Minibinder design against UPF0102 protein RT761_00070

The site on this Atribacterota protein, UPF0102 protein RT761_00070, sets charged and oily chemistry side by side. A binder faces a helix where arginines surround methionine and isoleucine, along with a loop that mixes polar and nonpolar side chains.

Target sequence: MESTSKRIGQMGEEIASRIVTRRGKMKIIERNYRSRIGEIDIIARDRNTLVFIEVKTRAVLNAGFPEDSVTQYKQEKIRKVALYYLMSHGYNPNSIVFRFDVVSITFTGNDFAHPSIKYYKNAF

Starting binder, 71 residues: MTLKEKVEKAFKNFLEKAEKYKKGGSKEEVLKAGEKLAFAMIDYDIDEGDAEPDFKKIHEEYLKILKEVNK

All structures here were modelled, and every outcome is a prediction from a computed interface, not a measurement. Each step made one replacement in the current lead, meaning the best design up to that point.

1. F39D replaced a ring on binder helix 2 that lay against the target's Met11, Glu14, Ile15 and Arg18. Predicted affinity fell. The variant could not be placed reliably, perhaps because a carboxylate suited neither the nonpolar patch nor nearby Glu14.

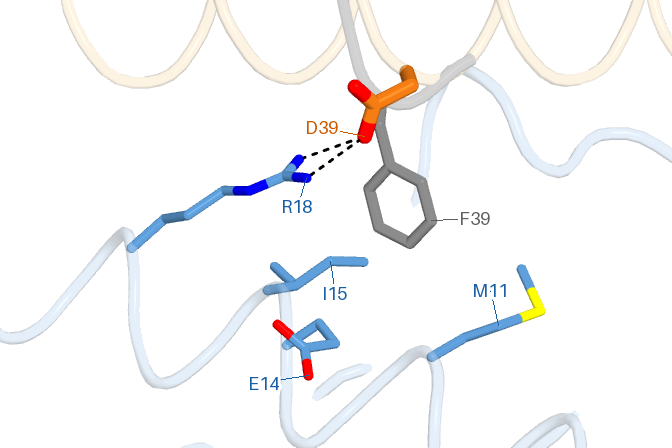
F39D beside target Met11, Glu14, Ile15 and Arg18, with the old side chain gray, the new one orange and target residues blue. Here and below, any dashes link polar atoms that lie close in one sampled model; only those that persist from model to model count as bonds in the text.

2. L66M changed a leucine on binder helix 3 that had no consistent target contact. Predicted affinity rose, and the variant became the current lead. Met66 only grazed target Asn110, but binder Tyr62 gained a hydrogen bond to the backbone of target Phe112, so the benefit may have been indirect.

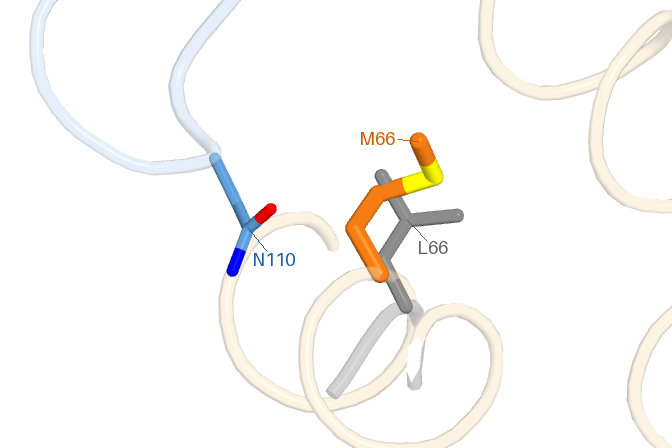
L66M near target Asn110.

3. M41F put a ring on helix 2 where methionine had just brushed target Ala113. It was predicted to stabilize the complex and was kept. Phe41 rested on target Ala113 and His114, while binder Ala38 and Met66 gained contact with target Phe112. Fuller coverage of the loop probably accounted for the gain.

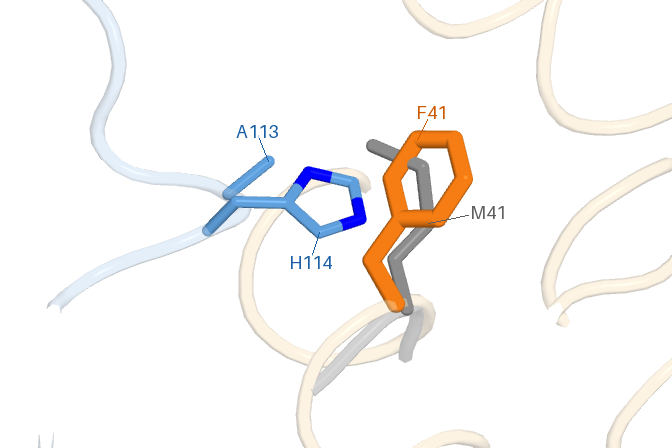
M41F with target Ala113 and His114.

4. L63Y exchanged a helix 3 leucine that leaned on target Asp111. The modelled variant scored below the current lead. Tyrosine reached target Asn110 as well as Asp111, but its bulk may have fitted the loop less comfortably.

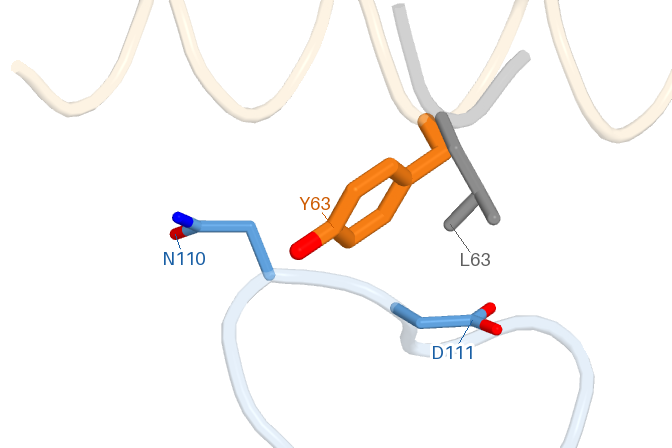
L63Y beside target Asn110 and Asp111.

5. L63N swapped the same leucine, next to target Asp111, for a small amide. Predicted affinity decreased. Asparagine still touched Asp111, so the cost may have come from giving up leucine's nonpolar surface.

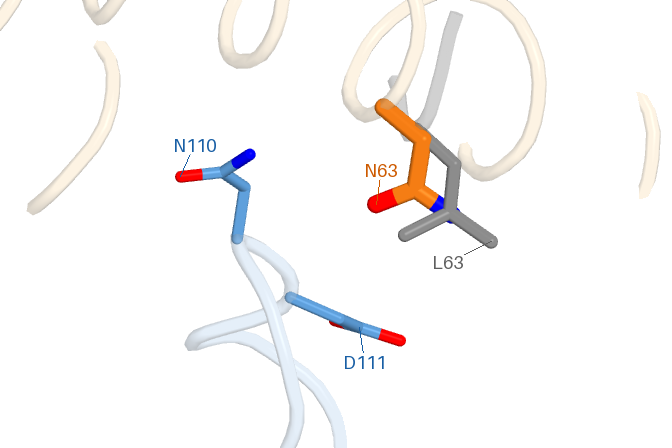
L63N with target Asn110 and Asp111.

6. K67Q removed the charge from a helix 3 lysine that skimmed target Asn110. Predicted affinity was essentially unchanged, and lysine stayed. Glutamine made the same glancing contact, suggesting a peripheral position.

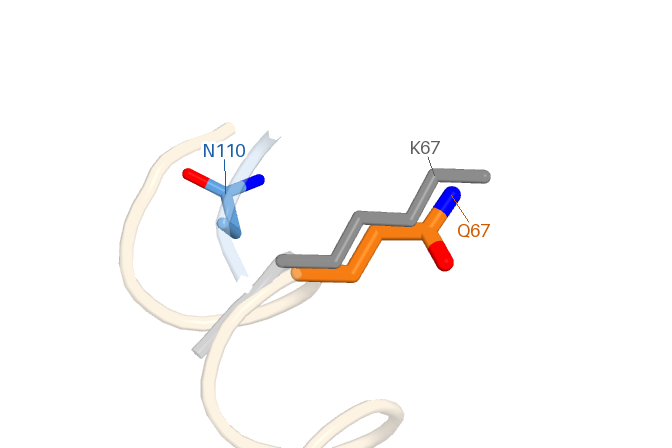
K67Q near target Asn110.

7. I42F enlarged a helix 2 residue seated against target Ile15 and Pro115. The replacement was predicted to destabilize the complex severely. The ring reached target Ile15, Arg18, Ile19 and Ile117, but binder Ile46 lost contact with Ile19, and the backbone hydrogen bonds from binder Asp45 and Ile46 to target Arg23 disappeared. The extra bulk probably displaced its neighbours.

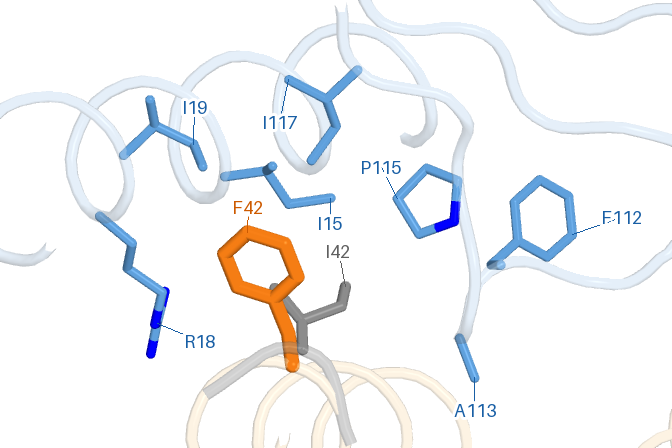
I42F among target residues including Ile15, Arg18, Ile19, Pro115 and Ile117.

8. L63R placed a positive charge where leucine met target Asp111. This was expected to hurt binding. Arginine did form a salt bridge with Asp111, and binder Tyr62 and Asn70 added loop contacts. An exposed ion pair may repay little of the cost of shedding water and fixing a flexible chain. As with tyrosine and asparagine, leucine's compact, nonpolar shape seemed preferable.

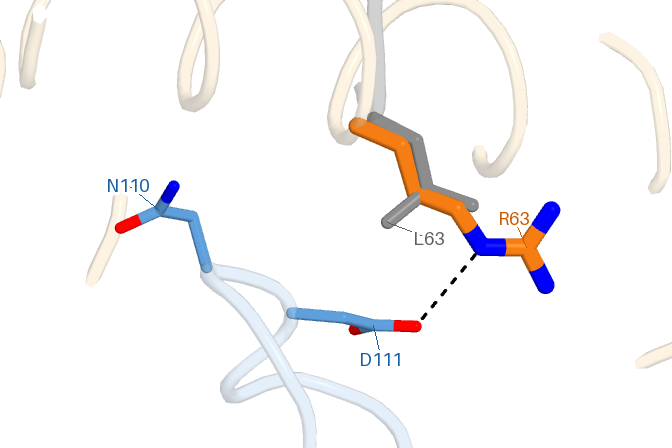
L63R beside target Asn110 and Asp111.

9. F41P substituted proline for the ring covering target Ala113 and His114. Predicted affinity fell sharply. No dependable bound arrangement emerged. Proline cannot donate a backbone hydrogen bond, so it probably distorted helix 2 in addition to removing the ring's contacts.

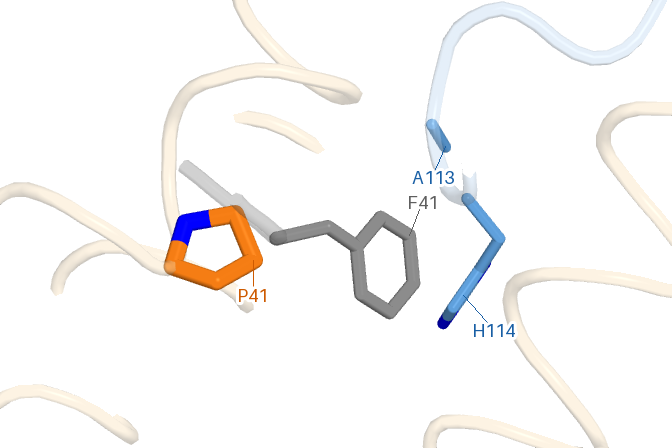
F41P laid onto the earlier design's pose, with target Ala113 and His114.

10. N70S shortened a helix 3 residue that hydrogen-bonded to target Asn110. The modelled variant scored about level with the current lead and was not adopted. Serine scarcely reached Asn110, which suggested that the bond had contributed little.

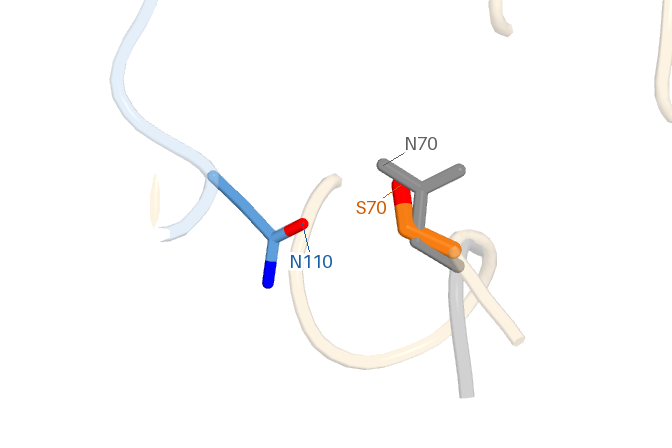
N70S near target Asn110.

11. I42S put a small polar group where isoleucine met target Ile15 and Pro115. The result was a decrease in predicted affinity. Serine only brushed target Ile15 and Ala113, and the backbone bonds to target Arg23 were lost, although binder Glu28 gained a salt bridge with target Arg7. Together with step 7, this pointed to a space suited to a medium-sized hydrophobic side chain.

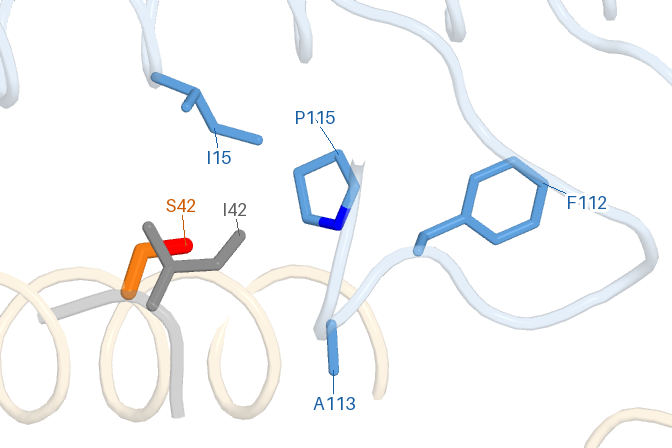
I42S with target Ile15, Phe112, Ala113 and Pro115.

12. F39L traded the ring lying on target Met11, Glu14, Ile15 and Arg18 for a smaller hydrocarbon. Predicted affinity held about steady, and phenylalanine remained. Leucine kept all those partners except Ile15. Given the aspartate result, nonpolar character seemed to matter more here than aromaticity.

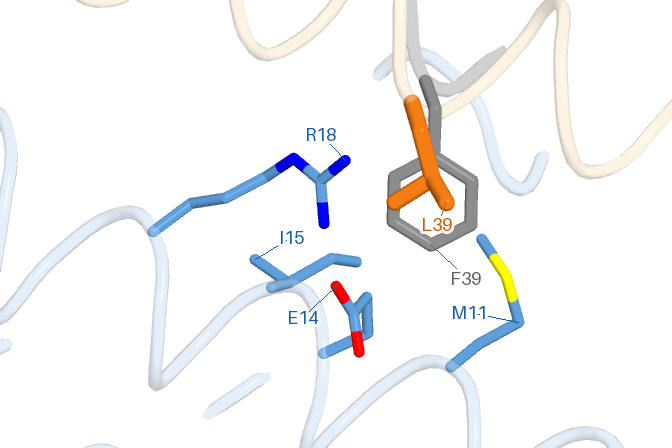
F39L beside target Met11, Glu14, Ile15 and Arg18.

13. D43E lengthened a helix 2 acid that formed salt bridges with target Arg18 and Arg22. The complex was predicted to be destabilized. Glutamate paired only with Arg18, and binder Phe39, Phe41 and Met66 each lost a contact, despite gains at binder Ile42 and Asp47. The shorter aspartate apparently held its charge better between the two arginines.

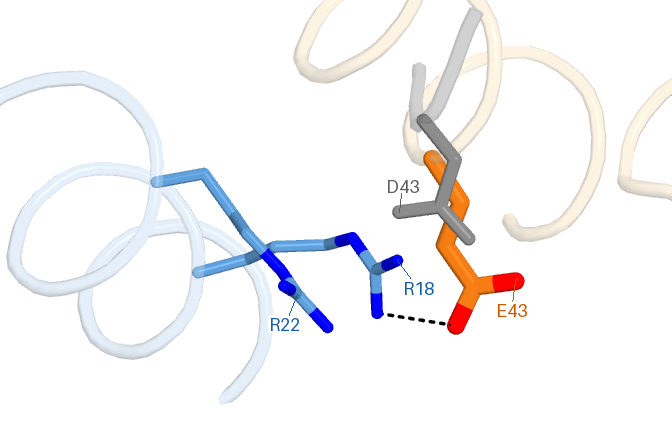
D43E with target Arg18 and Arg22.

14. E35Y replaced a helix 2 glutamate that paired with target Arg7 and lay against Met11. It was expected to hurt binding badly. Tyrosine touched target Arg7, Met11 and Phe112, but the salt bridge was gone, and binder Phe41 lost target His114. Added packing apparently could not substitute for the charge.

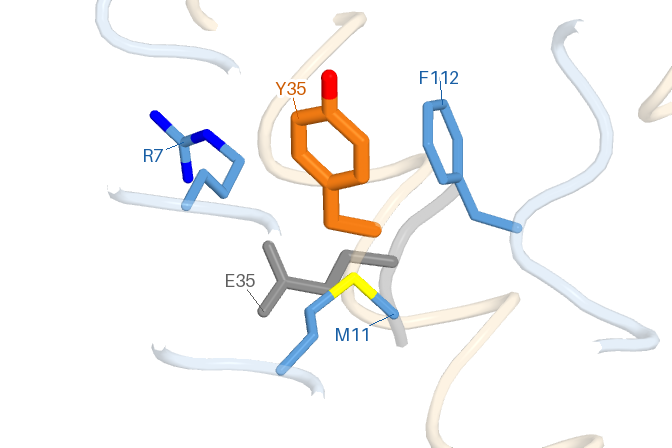
E35Y among target Arg7, Met11 and Phe112.

15. L37F enlarged a helix 2 leucine that made no lasting contact with the target. Predicted affinity increased, and the replacement joined the current lead. Phe37 settled against target Ala113, as did binder Ile42, while a few contacts lapsed, including that of binder Phe41 with target His114. The ring probably helped by enclosing Ala113 more fully.

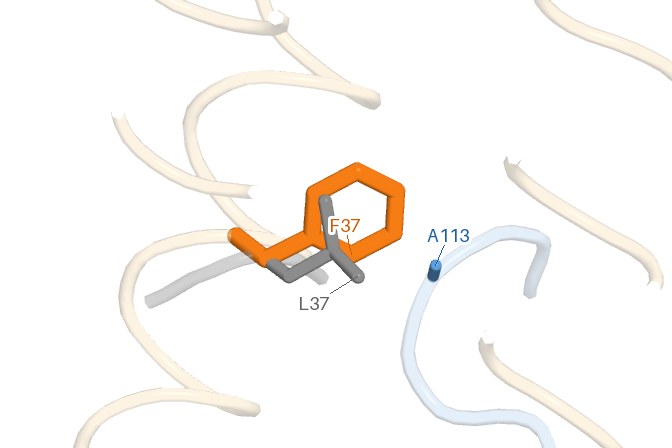
L37F beside target Ala113.

16. E35I put a branched hydrocarbon in place of the glutamate engaging target Arg7 and Met11. The computed complex scored far below the current lead. Isoleucine hardly reached either partner, and binder Met66 lost target Phe112. As with tyrosine, the missing salt bridge was the likely cause.

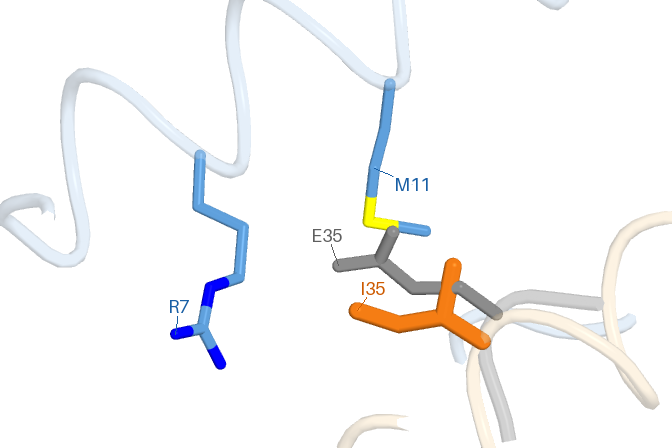
E35I with target Arg7 and Met11.

17. Y62R replaced the helix 3 tyrosine that rested on target Ala113 and hydrogen-bonded to the backbone of target Phe112. Predicted affinity fell steeply. The variant's placement was too uncertain to read contacts from, but flexible arginine presumably could not reproduce a rigid ring with a well-placed hydroxyl.

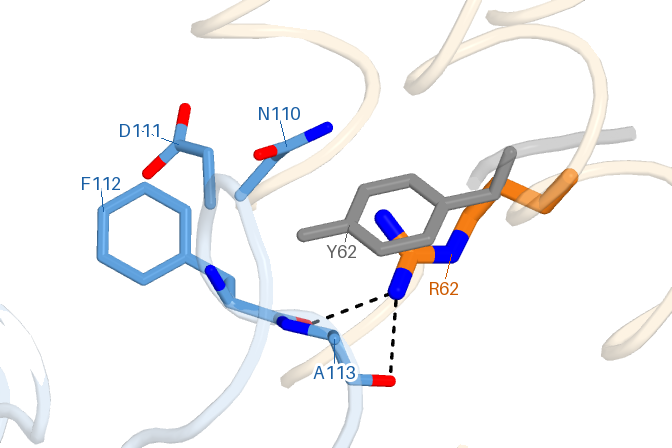
Y62R beside target Asn110, Asp111, Phe112 and Ala113.

The best design came from step 15 and carried L37F, M41F and L66M. Its predicted affinity was far above that of the starting binder, and its interface was modelled with confidence.

Final binder: MTLKEKVEKAFKNFLEKAEKYKKGGSKEEVLKAGEKFAFAFIDYDIDEGDAEPDFKKIHEEYLKIMKEVNK

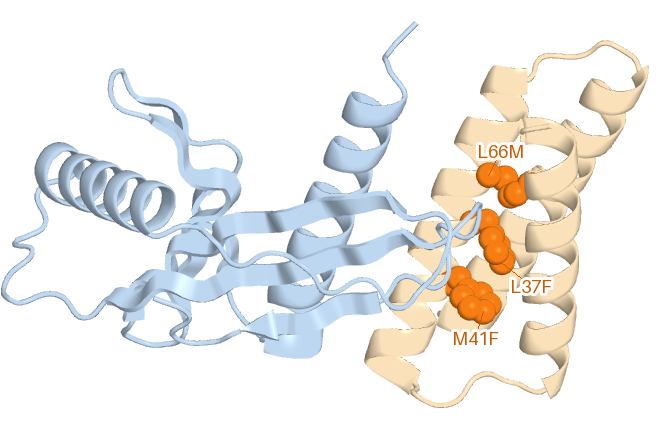
The final complex, with the target pale blue, the binder pale orange and the side chains changed from the start as orange spheres.

Along the target helix, the predictions favored acids flanking a hydrophobic core. Binder Glu35 paired with target Arg7, and the short Asp43 bridged target Arg18 and Arg22. Binder Glu28 and Asp47 added salt bridges but were never varied. In the core, binder position 39 accepted phenylalanine or leucine, position 42 did best with medium-sized isoleucine, and Ile46 extended the packing.

At the target loop, the predictions favored phenylalanines at binder positions 37 and 41 around target Ala113, supported by binder Tyr62 with its hydrogen bond, Leu63 and Met66. Every gain came from a position that had made little or no contact, though changes at peripheral positions 67 and 70 were neutral. The models argued against removing the charge at binder position 35, adding an acid at 39, proline at 41, a ring or small polar group at 42, a longer acid at 43, arginine at 62, and more polar residues at 63, even when these made new contacts.